# Nanobody variants against ribosomal protein eL13

The nanobody covers a surface formed by the target's N-terminal segment, the end of a helix and the loop after it, a hydrophobic patch near the C-terminus, and neighbouring arginine-bearing loops. The target is the large ribosomal subunit protein eL13 from TACK group archaea.

Target sequence: MEPPKAIVKKPRLVKLGPVDPGVRRGRGFSLGELAEAGLDAKKARKLGLHVDTRRRTVHPWNVEALKKYIERLREAGVEV

Starting nanobody: EVQLVESGGGVVQPGGSLRLSCAASGFTIWDYNMHWYRQAAGIERELIASIIPVGIGFYVDSVKGRFTISRDNSENTMYLQMNSLRAEDTGLYYCAKEEGHIKEPHESYSQDDYVWGQGTLVTVSS

Numbering is sequential along each chain and follows no antibody scheme. At the start, the binder's CDR2 lies against target Met1 to Pro3, Lys46 to Gly48, Tyr69, Leu73 and Val78. CDR1 meets target Gly48, while CDR3 reaches target Lys5, Arg27, Arg45, His50 and Arg54.

All structures and binding effects are computed, not measured, and may be mistaken. Each trial modifies the best design so far, called the reference, and is compared with it.

## Trial 1: H106Y

His106 in CDR3, which only grazes target Arg24, becomes tyrosine. The variant ranks about the same, and the reference stays. Tyr106 rests against target Pro11 and its backbone hydrogen-bonds to Arg24, but these contacts bring no evident gain.

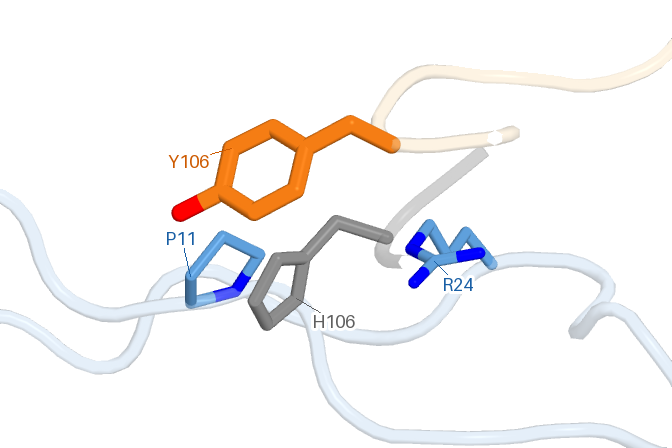
H106Y, with the old side chain in gray, the new one in orange, and target Pro11 and Arg24 in blue. Here and below, any dashes link polar atoms that lie close in one sampled model; a bond that most other predictions lack is treated as absent in the text.

## Trial 2: H101D

Aspartate replaces CDR3 His101, which lies against target Arg45. The change is expected to enhance affinity and is carried forward. Asp101 has no consistent contact, and the binder shifts: its Val54 gains target Leu47, while its Leu47, Ile52 and Glu98 lose target Glu2, Pro3 and Lys5, respectively. A negative charge may suit this arginine-rich area, although the contacts here do not establish that.

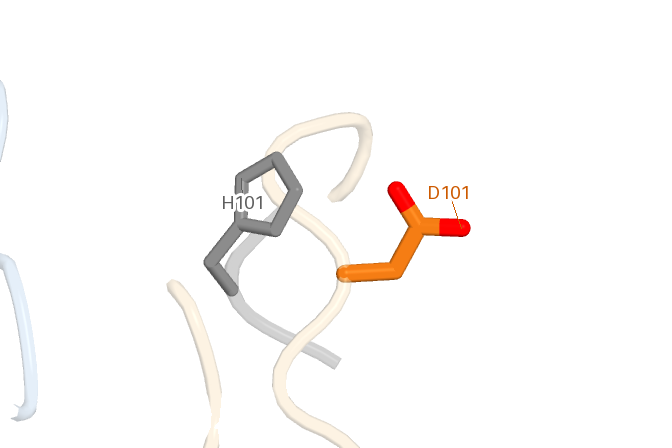
H101D, with the previous binder laid onto the new pose and no target residue near enough to draw.

## Trial 3: I56H

Ile56 in CDR2, in contact with target Val78, becomes histidine. This is a far poorer predicted binder and is set aside. The nanobody adopts a different pose, with His56 against target Trp61. In this version of the loop, the more polar ring may not settle on the hydrophobic patch.

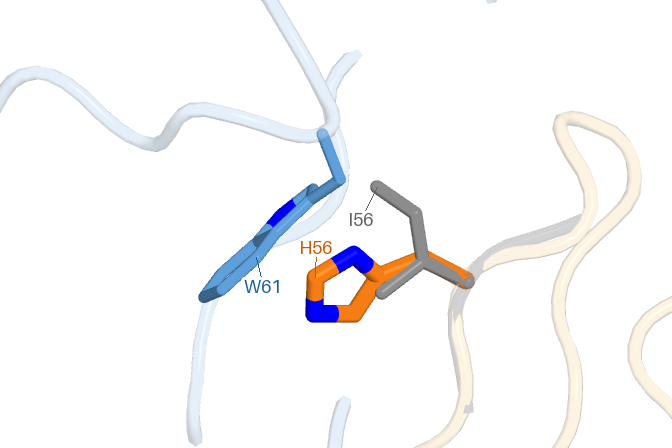
I56H and target Trp61, with the previous binder laid onto the new pose.

## Trial 4: N33S

Serine replaces CDR1 Asn33, which sits against target Gly48 and hydrogen-bonds to its backbone. The change is predicted to weaken binding greatly and is dropped. The pose shifts, and Ser33 hardly reaches Gly48. Serine is probably too short to keep the hydrogen bond.

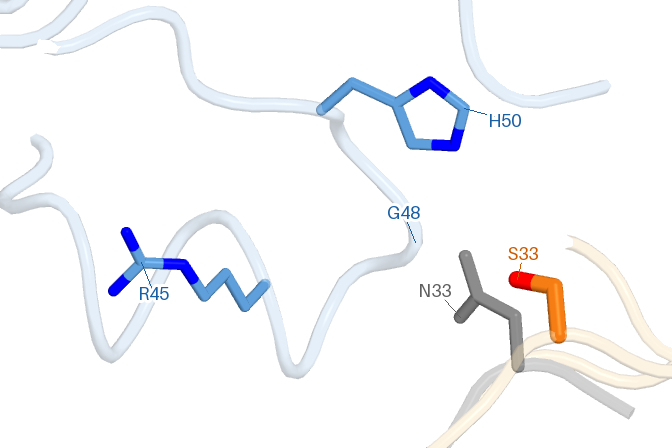
N33S near target Arg45, Gly48 and His50.

## Trial 5: F58Y, G100S and I102F

This trial combines F58Y in CDR2 with G100S and I102F in CDR3. Phe58 touches target Met1, Glu2, Pro3 and Tyr69, Gly100 has no regular partner, and Ile102 touches target Arg45. The variant ranks far worse and is not kept.

Tyr58 stays on the target's N-terminus and hydrogen-bonds to its Met1 backbone and Tyr69. Ser100 brushes target His50, and Phe102 meets target Arg27. Elsewhere, Val54 loses packing while contacts with target Pro3 and Lys5 are gained. Burying a hydroxyl at position 58 may be costly, but no single change can be blamed.

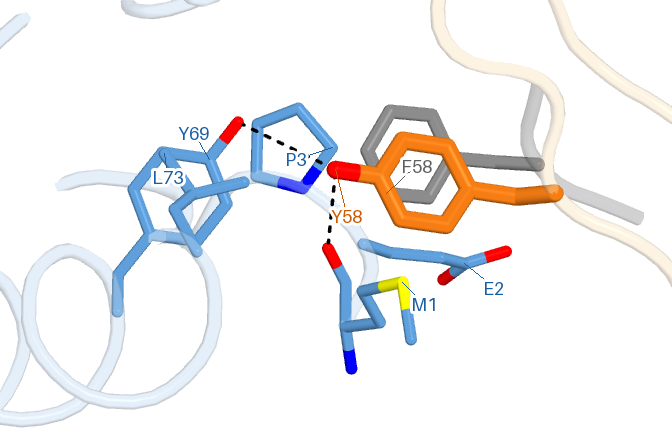
F58Y among target Met1, Glu2, Pro3, Tyr69 and Leu73.

## Trial 6: N33H

Asn33, hydrogen-bonded to the backbone of target Gly48, becomes histidine. The change is expected to reduce affinity sharply, so asparagine stays. His33 still touches Gly48 but lacks the hydrogen bond, suggesting that contact alone cannot replace the amide's geometry.

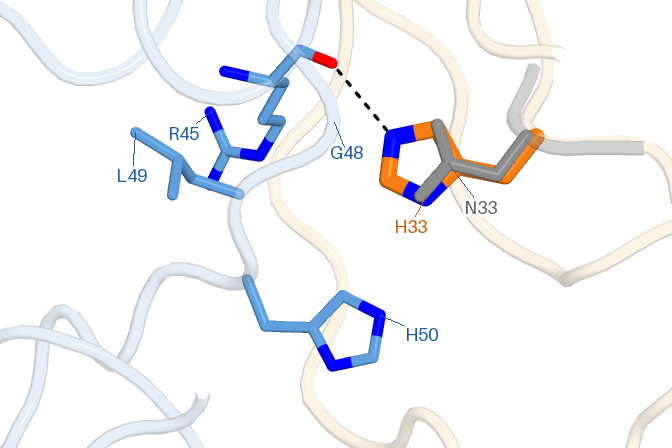
N33H beside target Arg45, Gly48, Leu49 and His50.

## Trial 7: E98N

Asparagine replaces CDR3 Glu98, which hydrogen-bonds to target His50. The variant ranks far worse and is discarded. It cannot be placed reliably on the target, so its contacts are unknown. Lost reach, lost negative charge or both may be responsible.

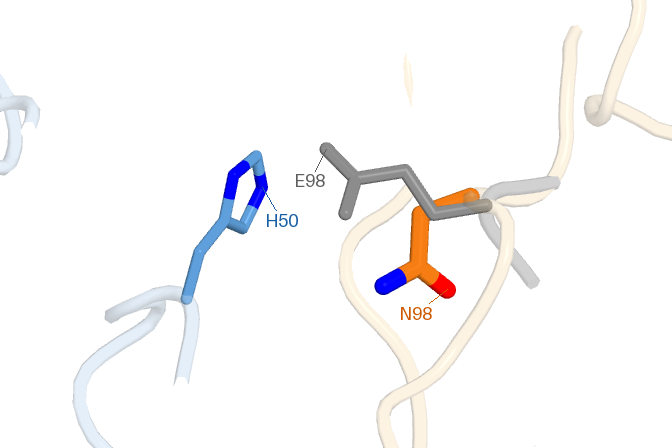
E98N and target His50, with the variant laid onto the earlier design's pose.

## Trial 8: G100P

Gly100 in CDR3, which has no lasting target contact, becomes proline. This is predicted to weaken binding and is not retained. Pro100 also lacks a partner. In a shifted pose, Ile52 and Glu98 regain target Pro3 and Lys5, while Val54 loses its packing against target Lys46. The loop may need glycine's backbone freedom.

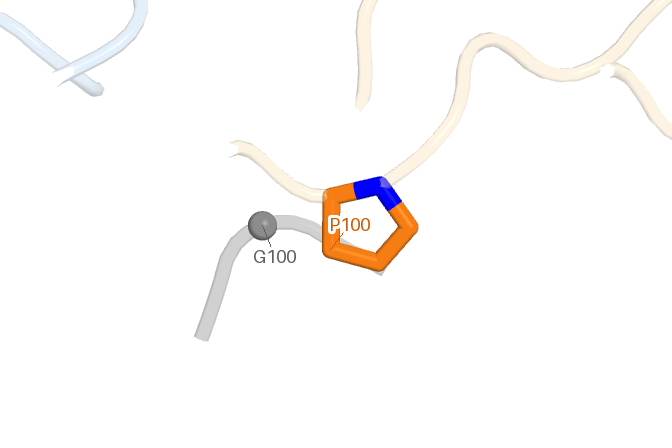
G100P, with no target residue close enough to show.

## Trial 9: E99R

Arginine replaces CDR3 Glu99, which makes no consistent contact. The variant is a better predicted binder and becomes the reference. Arg99 has no stable partner in this structure either, so the contacts do not explain the gain.

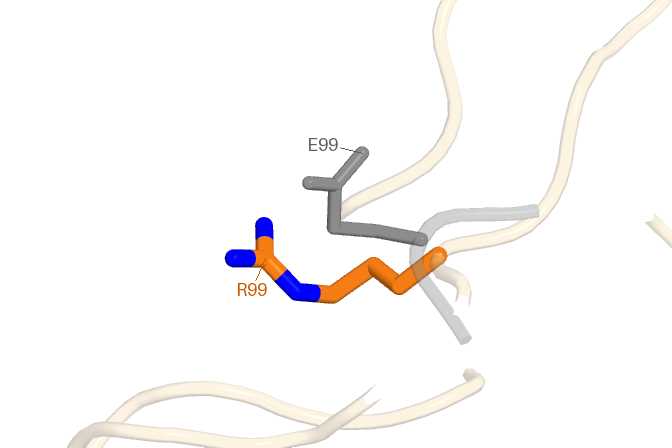
E99R, with no target residue within drawing range.

## Trial 10: I56H

Ile56, still against target Val78, becomes histidine, now in the presence of Arg99. The variant ranks far worse, leaving the reference unchanged. His56 again meets target Trp61 in a different pose, so the CDR3 change apparently does not help CDR2 accommodate it.

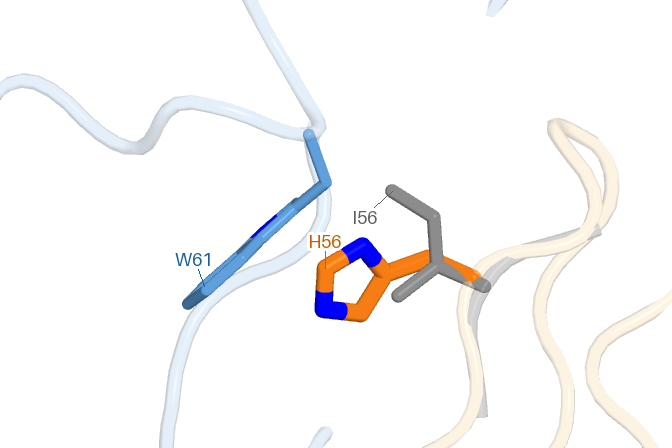
I56H beside target Trp61, with the previous binder superimposed on the new pose.

## Trial 11: W30S

Serine replaces CDR1 Trp30, which has no persistent target contact. Predicted binding is essentially unchanged, and the reference stands. Ser30 is likewise unengaged. The pose shifts, with Ile52 reaching target Pro3 and Arg99 bonding to target Arg27 and His50, while binder Val54 and Glu107 lose contacts. The large ring appears dispensable.

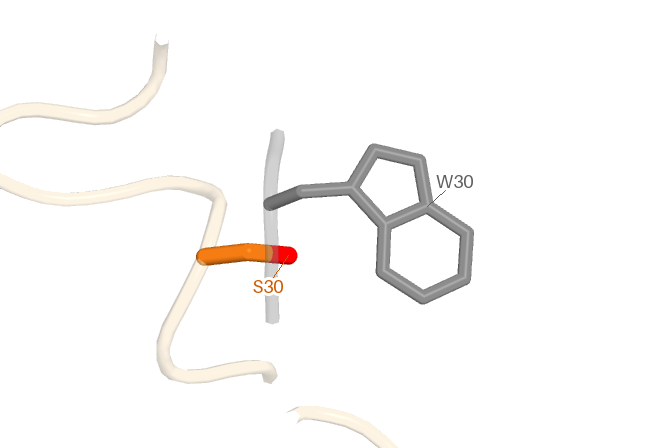
W30S, with no target residue near enough to appear.

## Trial 12: N33M, E98D and I102Y

N33M, E98D and I102Y are made together. Beforehand, Asn33 and Glu98 hydrogen-bond to target Gly48 and His50, respectively, and Ile102 skims target Arg27. The combination is expected to reduce affinity greatly and is dropped.

In a shifted pose, Met33 lies against target Pro3, Asp98 keeps a bond to target His50, and Tyr102 bonds to target Arg27. Arg99 gains hydrogen bonds, while Tyr109 loses its bond to target Val51. Losing the Gly48 bond is a plausible cost, given the single changes at position 33, but the effects cannot be separated.

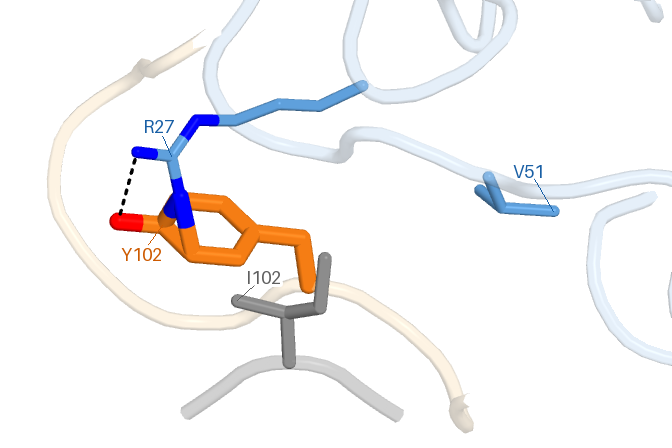
I102Y with target Arg27 and Val51.

## Trial 13: E98R

Glu98, which touches and hydrogen-bonds to target His50, becomes arginine. The result is a far poorer predicted binder, and glutamate stays. No dependable pose emerges. As with E98N, removing the acid near target His50 and Lys5 seems costly, and a positive charge may add repulsion.

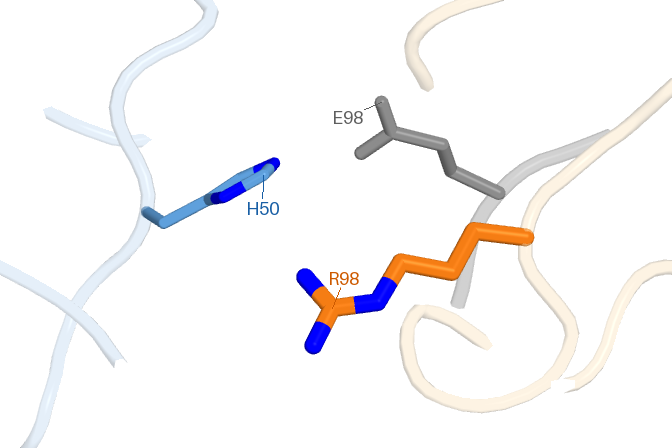
E98R and target His50, with the variant placed on the earlier design's pose.

## Trial 14: W30S, I56H and G57P

W30S in CDR1 accompanies I56H and G57P in CDR2. Of the old residues, only Ile56 has a regular contact, with target Val78. The combination is predicted to strengthen binding, and all three changes enter the reference.

His56 now lies against target Leu73 and Val78. Binder Leu47 and Ser50 engage target Glu2, and Ile52 meets target Pro3, although binder Val54 and Tyr109 lose some packing. Since I56H alone ranks far worse and W30S alone is neutral, Pro57 may shape the loop so that histidine fits. It has no steady contact itself and is not tested alone, so this remains an inference.

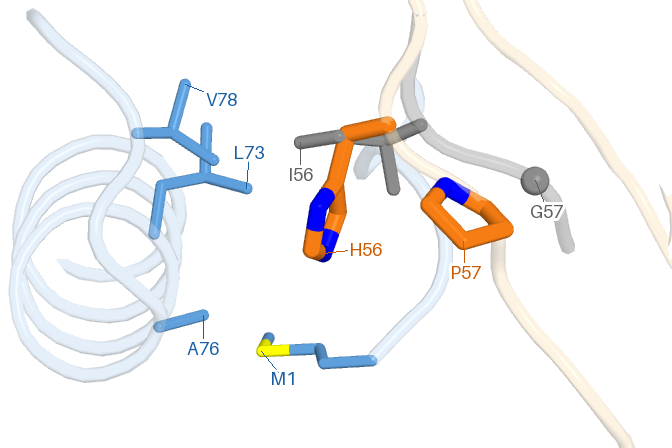
I56H and G57P with target Met1, Leu73, Ala76 and Val78.

## Trial 15: R99P

Proline replaces Arg99, which in this reference hydrogen-bonds to target His50 and the backbone of target Arg27. The variant ranks worse and is not kept. Pro99 only brushes His50, and other CDR3 contacts rearrange. Proline has neither a backbone NH nor a long polar side chain, which probably accounts for the lost bonds.

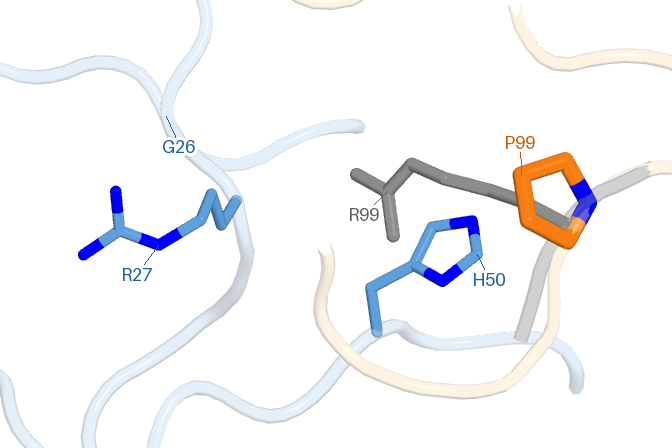
R99P near target Gly26, Arg27 and His50.

## Trial 16: F58S

Phe58, nestled among target Met1, Glu2, Pro3 and Tyr69, becomes serine. The change is predicted to weaken binding severely and is discarded. Ser58 holds no stable contact, the pose shifts, and Ser50 and Tyr109 lose contacts with target Glu2 and Arg27. The ring likely anchors this side of the interface.

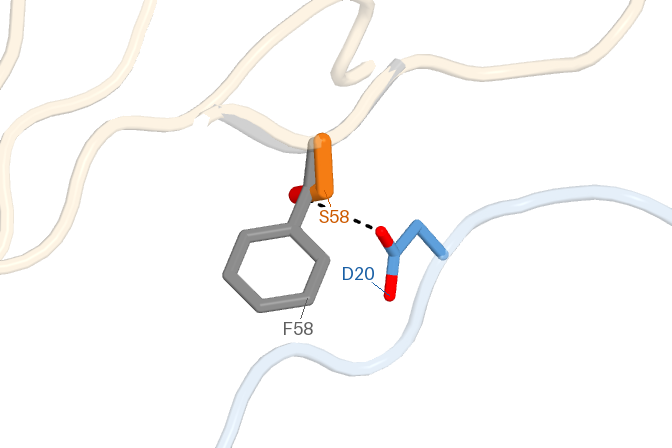
F58S and target Asp20, with the previous binder laid onto the new pose.

## Trial 17: N33I, I102Q and P105E

This trial combines N33I, I102Q and P105E. Asn33 bonds to target Gly48, while Ile102 touches target Arg27 and the Pro105 backbone bonds to it. The variant is a poorer predicted binder and is set aside.

Ile33 touches Gly48 without the hydrogen bond, and Gln102 and Glu105 have no regular partners, though Asp101 gains contact with target His50. The losses at either Gly48 or Arg27 could explain the decline.

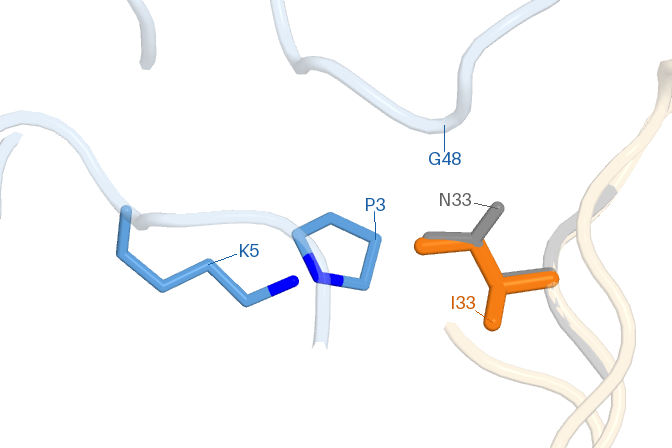
N33I with target Pro3, Lys5 and Gly48.

## Final design: W30S, I56H, G57P, E99R and H101D

The best design is the variant from trial 14. It ranks far better than the start, and its interface is predicted with confidence.

Final sequence: EVQLVESGGGVVQPGGSLRLSCAASGFTISDYNMHWYRQAAGIERELIASIIPVGHPFYVDSVKGRFTISRDNSENTMYLQMNSLRAEDTGLYYCAKERGDIKEPHESYSQDDYVWGQGTLVTVSS

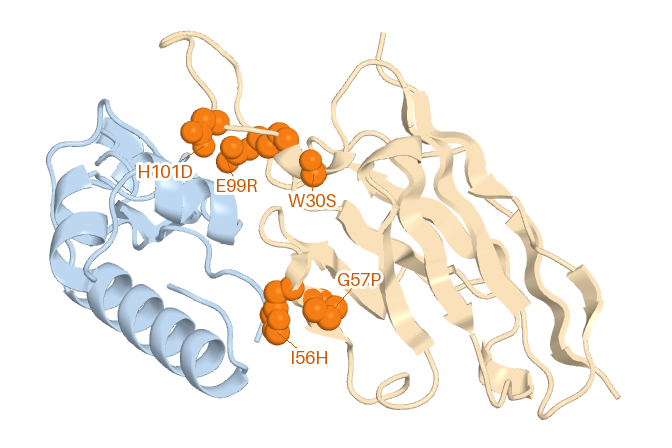
The final complex, with the target in pale blue, the binder in pale orange and side chains that differ from the start as orange spheres.

## What the predictions favor

Around the target's N-terminus and hydrophobic patch, the predictions favor nonpolar packing from binder Phe58 and Ile52, with Ser50 bonding to target Glu2. Position 56 accepts isoleucine, whereas histidine is favored only in the combination with Pro57 and Ser30.

At the centre, they favor closely matched polar groups: Asn33 for the backbone of target Gly48, and Glu98 for target His50 and Lys5. Further along CDR3, they favor Arg99 reaching target Arg27 and His50, glycine at 100, and Asp101, which forms a salt bridge with target Arg45 in the final model. Positions 30 and 106 tolerate the substitutions tried.

The predictions argue against replacing Asn33, removing the acid at 98, shrinking Phe58 to serine, introducing His56 alone, or placing proline at 99 or 100.